Target, a bacterial Uma2 family endonuclease: MLAPIQHLPPEWLHRISVVQYHRMIAAGVFDEDARVELLEGAIVEVSPHTVAHARIITKLTRLFVTHAPATLVVRPQLPLTLPPYGEPEPDLALVAADEEDRNTGHPEHALLVVEVASHSLAKDRGIKTAIYARHGIEEYWIVNVANQRLEVHRDPLPQEERYRTIIVVRGSESLEPLALPGASVVVEELLG

Starting design, a 64-residue minibinder: MSEKELAKFLKEKGFSDNQIRLFLMIYKFAEKVGMSEQLIEEVIKHPDIAKINPGAYLLYFILK

In silico complex, binder last:
Amino acid sequence: MLAPIQHLPPEWLHRISVVQYHRMIAAGVFDEDARVELLEGAIVEVSPHTVAHARIITKLTRLFVTHAPATLVVRPQLPLTLPPYGEPEPDLALVAADEEDRNTGHPEHALLVVEVASHSLAKDRGIKTAIYARHGIEEYWIVNVANQRLEVHRDPLPQEERYRTIIVVRGSESLEPLALPGASVVVEELLG
Amino acid sequence: MSEKELAKFLKEKGFSDNQIRLFLMIYKFAEKVGMSEQLIEEVIKHPDIAKINPGAYLLYFILK
Repeated sequence: MLAPIQHLPPEWLHRISVVQYHRMIAAGVFDEDARVELLEGAIVEVSPHTVAHARIITKLTRLFVTHAPATLVVRPQLPLTLPPYGEPEPDLALVAADEEDRNTGHPEHALLVVEVASHSLAKDRGIKTAIYARHGIEEYWIVNVANQRLEVHRDPLPQEERYRTIIVVRGSESLEPLALPGASVVVEELLG
Repeated sequence: MSEKELAKFLKEKGFSDNQIRLFLMIYKFAEKVGMSEQLIEEVIKHPDIAKINPGAYLLYFILK
């Protein structure tokens, strides 16, 4: 989380654009095994994976791949380019196959983004929610490990950088992605 | 400056562990292109900028 800046000229508060970020990657600034993402013009490390985080991603990946038609691609832990100042690396994304087939870079749209929040809840609820809503990501899931619930965001309001609809699901309750009818997630089975 | 000494210096300046790891990657690149002393000088002169977005220092001086 960035500290407040109280005495610096505005021109010193430089947000790194996606273009500049890609130039840094191409120049070899980051170690090859570094896991970084670009959030609102700031380069940050992707949170470390706990065992619980990895198991949840594995379960969701299997479920989504099993139900995905040929028109959808499941992208685990791959970049989503959200210009001009964002390139998050969500834990899972559902992307249209024709968006995946673009040859100009990473996908710039997703039907669903999933973040599994073990140590990253503030980031997932704050800056990432704003980024995804601003870019019209139709559905955004936060798998809240600490509180054992699924927080589902729908109906983005891009200019307000928030979602109009928030559904909290827990225990034996289930929910399926809007883009994958039939891919029902029972929360306690996902988190258990 | 050694990596250990740099990490200690940054910790004393209030960098979090994540900020230190990112800075060390940038510093390693800065050494490779001969800009490491300039990067350290900016941390000394402007620690609040260096903490907020270490990548901005690299961009401001190297990739502009």

The site on the target combined nonpolar residues (Ile16, Met24, Ala27, Val29, Phe30, Ile43), polar and charged ones (Gln20, Arg23, Asp31, Glu45) and accessible backbone at His14 and Gly41, with Trp12 nearby. All structures and binding effects here were computed, not measured. Each trial was made from the reference, the best design up to that point, and only improvements were carried forward.

Trial 1 combined Arg21Ile, Met25Val and Leu63Arg. Arg21 had formed a salt bridge with target Glu45, and Met25 had rested on target Phe30, Asp31 and Ala34. Leu63 had touched target Met24, its backbone hydrogen-bonded to Arg23. The changes were flagged for a predicted loss of affinity. The variant could not be placed reliably, so contacts offered no explanation.

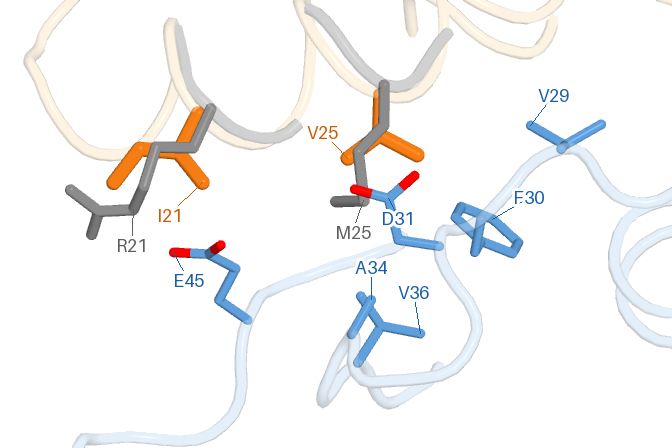
Met25Val and Arg21Ile overlaid on the earlier pose near target Phe30, Asp31 and Glu45, with old side chains gray, new ones orange and target residues blue. The close-ups each come from a single predicted structure, whose polar contacts are dashed; the description keeps to bonds found in a majority of the models.

Trial 2 made Lys28Met, His46Trp and Leu59Trp. Lys28 had paired with target Asp31, His46 had touched target Trp12, and Leu59 had lain against target His14 and Ile16. This left the predicted hold looser than the reference's. The binding position was uncertain, and no single change could be blamed.

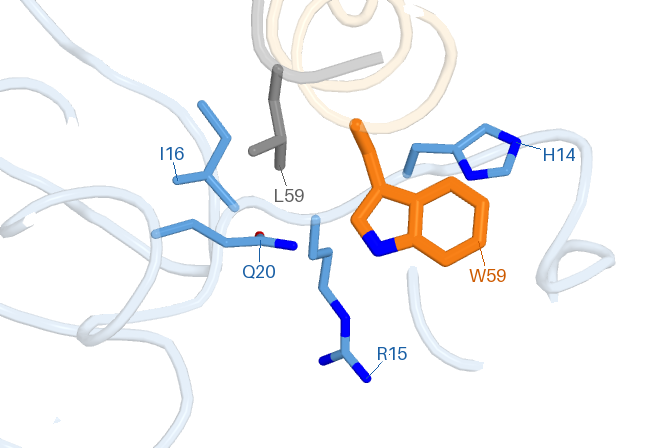
Leu59Trp near target His14, Ile16 and Gln20.

Trial 3 made Leu59Ala, shortening the side chain against target His14 and Ile16. With it, the modelled hold tightened, and the variant became the reference. Ala59 touched target Gln20, while binder Lys28 lost its salt bridge to target Asp31. A small residue probably let the helix sit more comfortably against the target.

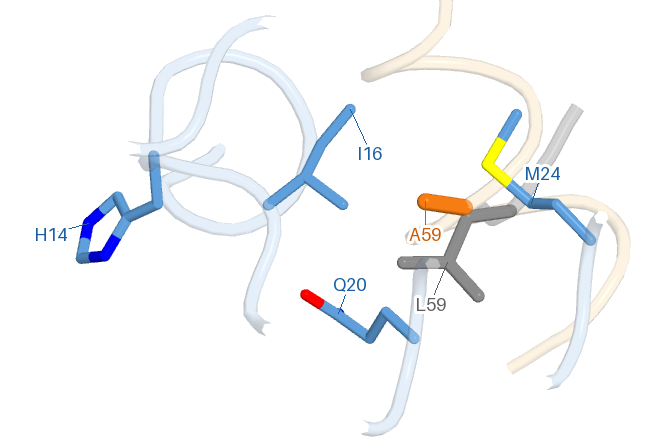
Leu59Ala near target His14, Ile16 and Gln20.

Trial 4 paired Asn18Tyr with Asn53Trp. Asn18 had grazed target Glu45, while Asn53 had touched target Ile16 and Ala42 and hydrogen-bonded to the Gly41 backbone. The pair was flagged for a large predicted affinity loss. No dependable pose emerged. Tryptophan may have fitted poorly where a small amide had met backbone, but its effect was not isolated.

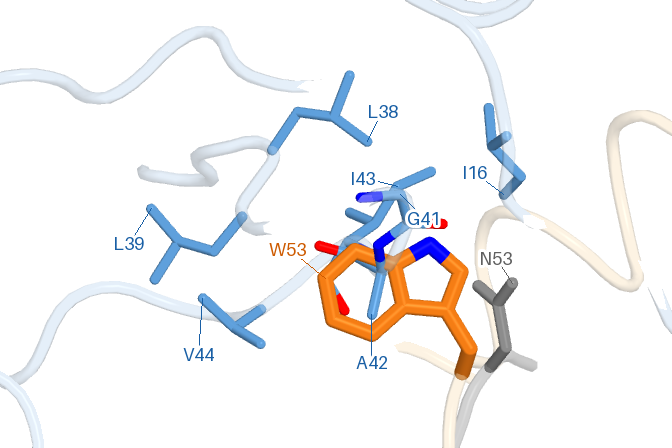
Asn53Trp overlaid on the earlier pose near target Ile16, Gly41 and Ala42.

Trial 5 made His46Tyr and Leu63Phe. His46 had touched target Trp12, and Leu63 target Met24 and Ala27. The changes left the computed hold far tighter, and both were kept. Tyr46 reached target Leu8, Pro9 and Trp12. Phe63 covered target Arg23, Met24, Ala27 and Val29, its backbone hydrogen-bonded to Gln20. Both rings plausibly buried more nonpolar surface, though their shares could not be separated here.

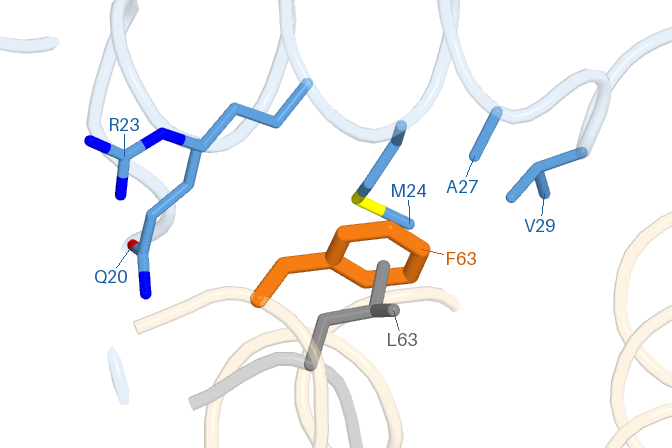
Leu63Phe near target Arg23, Met24, Ala27 and Val29, with the old binder overlaid on the new pose.

Trial 6 combined Ile26Val, Ile49Asn and Tyr57Val. Ile26 had brushed target Val29, Ile49 had touched target Leu8 and Trp12, and Tyr57 target Glu11 and Trp12. With these changes, the predicted hold was essentially unchanged. Val26 and Asn49 made only light contact, while Val57 kept target Trp12. The old side chains seemed dispensable, although new contacts with target Gln6 and His7 may have compensated.

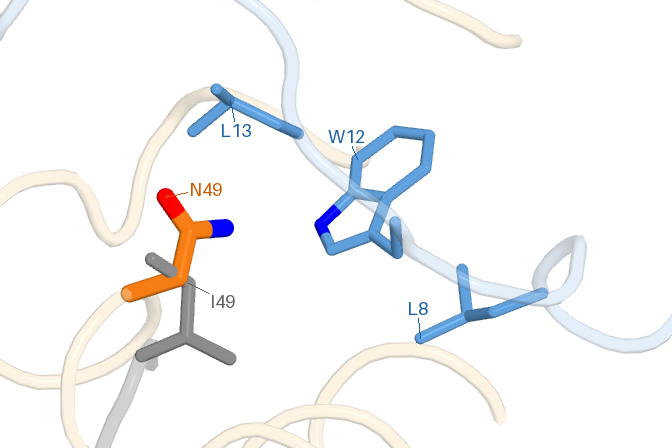
Ile49Asn near target Leu8, Trp12 and Leu13.

Trial 7 made Tyr60Glu, replacing a ring that had leaned on target Glu11 and His14. It was flagged for a predicted drop in affinity. Glu60 retained only the contact with target His14. Lost ring packing and a negative charge near target Glu11 were both plausible causes.

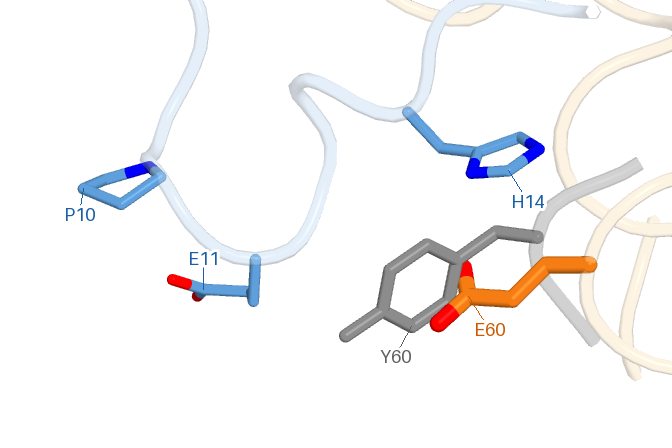
Tyr60Glu near target Glu11 and His14.

Trial 8 made Ala59Leu. Ala59 had touched target Ile16, its backbone hydrogen-bonded to target Gln20. The change left the modelled hold far looser than the reference's. Leu59 met target Met24 instead, and binder Phe29 lost target Ala27. As in trial 3, leucine appeared too bulky for the helix to seat well.

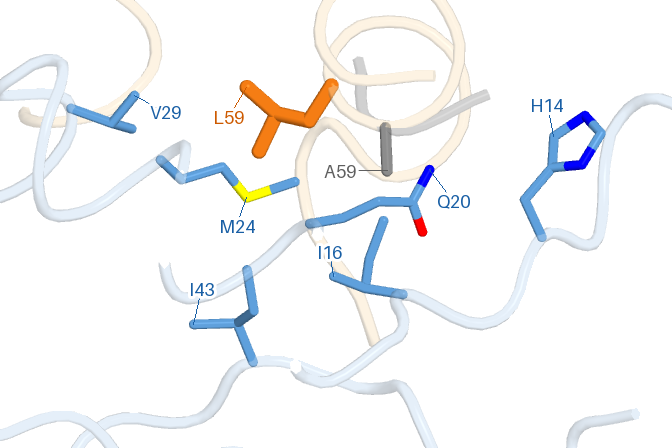
Ala59Leu near target Ile16, Gln20 and Met24.

Trial 9 made Glu42Phe. Glu42 had touched target Trp12 and sat near the like-charged target Glu11. With this change, the expected hold stayed about the same. Phe42 still met target Trp12, but binder Ile49 and Ala50 no longer did. Either the repulsion mattered little or lost packing offset its removal.

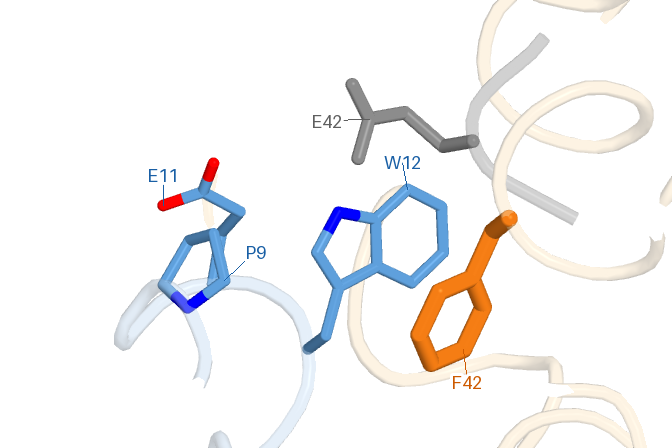
Glu42Phe near target Glu11 and Trp12.

Trial 10 made Phe63Val, removing the ring that had spanned target Arg23, Met24, Ala27 and Val29. It was flagged for a large loss in computed affinity. Val63 only skimmed target Gln20 and Arg23, and binder Lys64 lost its backbone hydrogen bond to the latter. Valine was probably too short to cover this patch.

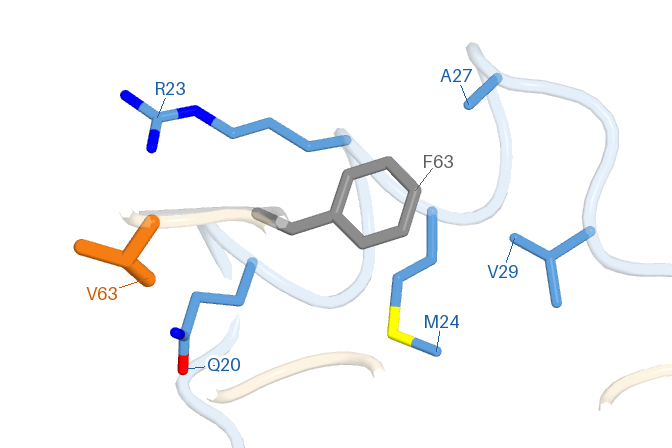
Phe63Val near target Arg23, Met24, Ala27 and Val29.

Trial 11 combined Asn18Ser, Ile49Ala and Ile52Ala. Asn18 had hydrogen-bonded to target Ser47, Ile49 had touched target Leu8 and Trp12, and Ile52 had grazed target Ala42. The set left the predicted hold tighter, giving a new reference. Ser18 hydrogen-bonded to target Glu45, Ala49 made no lasting contact, and Ala52 still grazed target Ala42. The hydroxyl–carboxylate bond may have helped, but no change was tested alone.

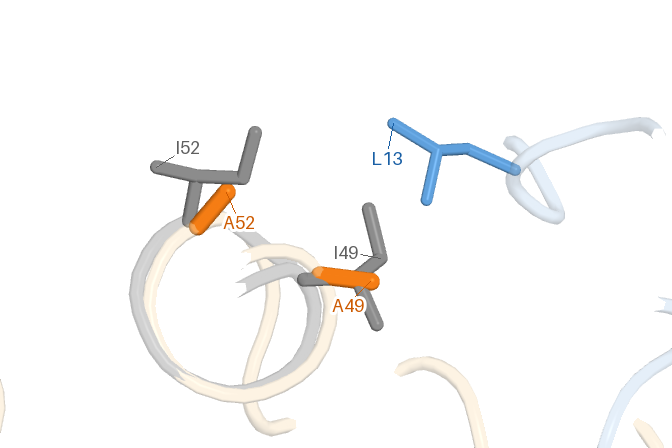
Ile49Ala and Ile52Ala with target Leu13, the old binder overlaid on the new pose.

Trial 12 made Phe29Val, Asn53Leu and Tyr60Leu. Phe29 had rested on target Ala27 and Val29, and Tyr60 on target His14. Asn53 had hydrogen-bonded to the target backbone at His14, Gly41 and Ile43. With these changes, the modelled hold loosened sharply. The variant had no trustworthy placement. Leucine's side chain cannot form those bonds, a likely cost, although two rings were also removed.

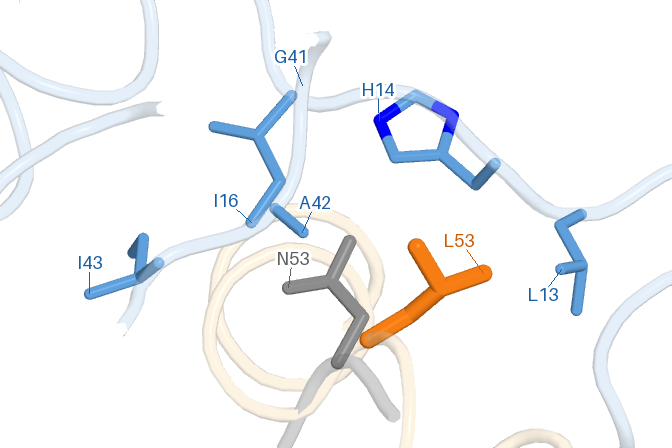
Asn53Leu overlaid on the earlier pose near target His14, Gly41 and Ile43.

Trial 13 combined Tyr60Glu, Phe61Lys and Lys64Asn. Tyr60 had touched target His14, Phe61 had lacked a consistent contact, and the Lys64 backbone had bonded to target Arg23. The set was flagged as roughly neutral for predicted affinity. Glu60 touched target Glu11 and His14, and Lys61 formed a salt bridge with that glutamate. Asn64 kept the backbone bond and added a hydrogen bond to target Gln20, as binder Phe63 lost its own. The gains may have offset the cost seen in trial 7, though the reference also differed.

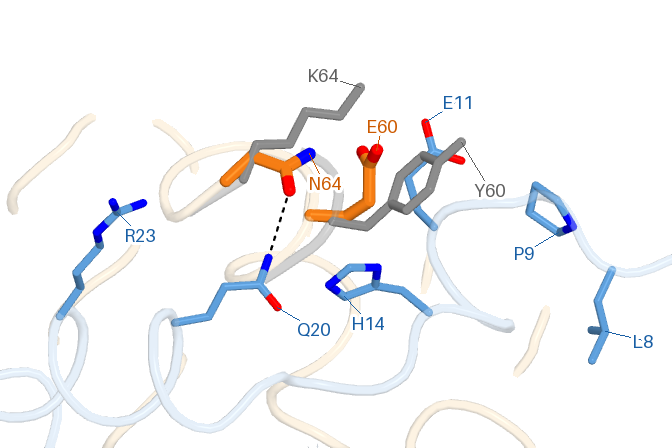
Tyr60Glu and Lys64Asn near target Glu11, His14, Gln20 and Arg23.

Trial 14 paired Pro54Lys with Ala56Thr. Pro54 had lightly touched target Ile43, and Ala56 target His14 and Ile16. The pair left the computed hold far looser. Both new residues still made only glancing contact, but binder Asn53 lost its bonds to target Gly41 and Ile43 and its contact with Ala42. Losing proline's rigidity or adding threonine's bulk may have displaced the loop.

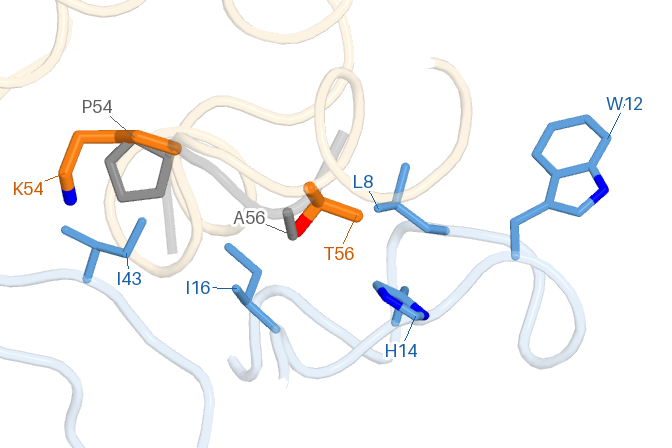
Ala56Thr and Pro54Lys near target His14, Ile16 and Ile43.

Trial 15 made Phe29Leu and Lys64Asn. Phe29 had covered target Ala27 and Val29, and the Lys64 backbone had bonded to target Arg23. With both changes, the predicted hold loosened greatly. Asn64 preserved that bond, but Leu29 reached only target Val29, and binder Asn53 lost its bond to target Ile43. Since Lys64Asn had been tolerated within trial 13, the missing ring was the likelier cause.

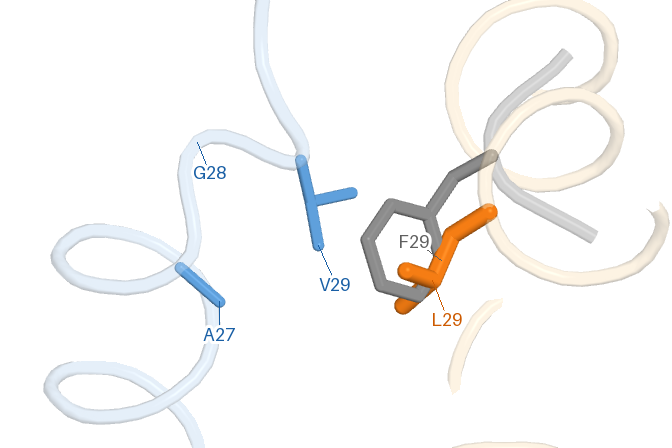
Phe29Leu near target Ala27, Gly28 and Val29.

Trial 16 made Gln38Lys, at a position with no persistent target contact. It was flagged as having little effect on predicted affinity. Lys38 found no steady partner either, which probably explained the result.

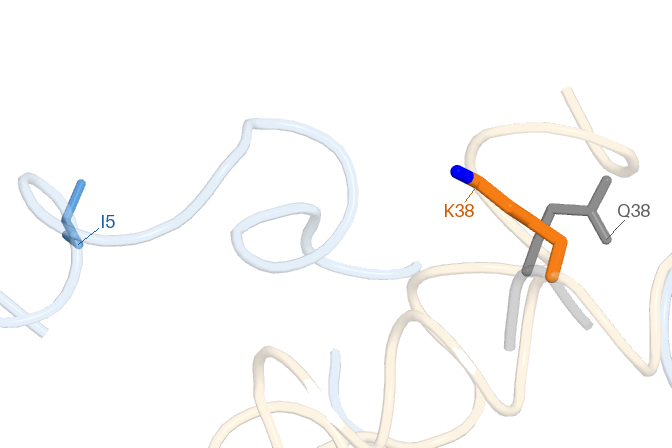
Gln38Lys with target Ile5.

The best design came from trial 11 and carried Asn18Ser, His46Tyr, Ile49Ala, Ile52Ala, Leu59Ala and Leu63Phe. It was predicted to bind far better than the start, with a confidently modelled interface.

Final design: MSEKELAKFLKEKGFSDSQIRLFLMIYKFAEKVGMSEQLIEEVIKYPDAAKANPGAYLAYFIFK

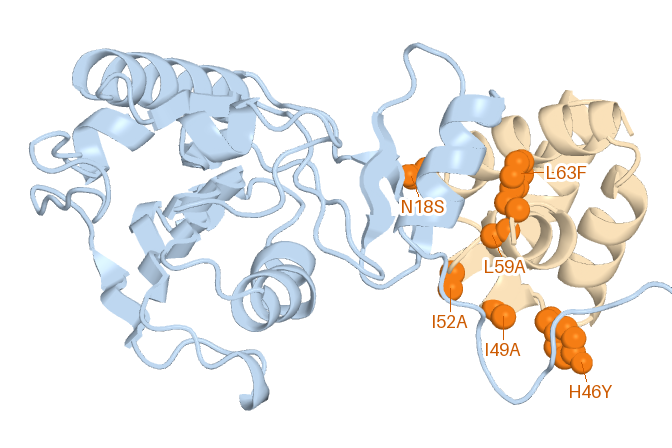
The final complex, with the target pale blue, the binder pale orange and side chains that differ from the start as orange spheres.

The predictions most clearly favored a large aromatic residue at binder position 63, over target Met24 and its neighbors, and a small one at 59, against target Ile16. Combined changes also pointed to phenylalanine at 29, on target Ala27 and Val29, and asparagine at 53, bonded to target backbone, with binder Pro54 and Ala56 left intact. The best design met target Glu45 and Asp31 with Ser18, Arg21 and Lys28, and target Phe30 with nonpolar Leu22 and Met25, though none of these was tested singly. Binder positions 38, 42 and 49 tolerated the changes tried. The predictions disfavored bulk at 59, valine at 63, glutamate introduced alone at 60, and combinations that removed the ring at 29 or disturbed the Asn53 loop.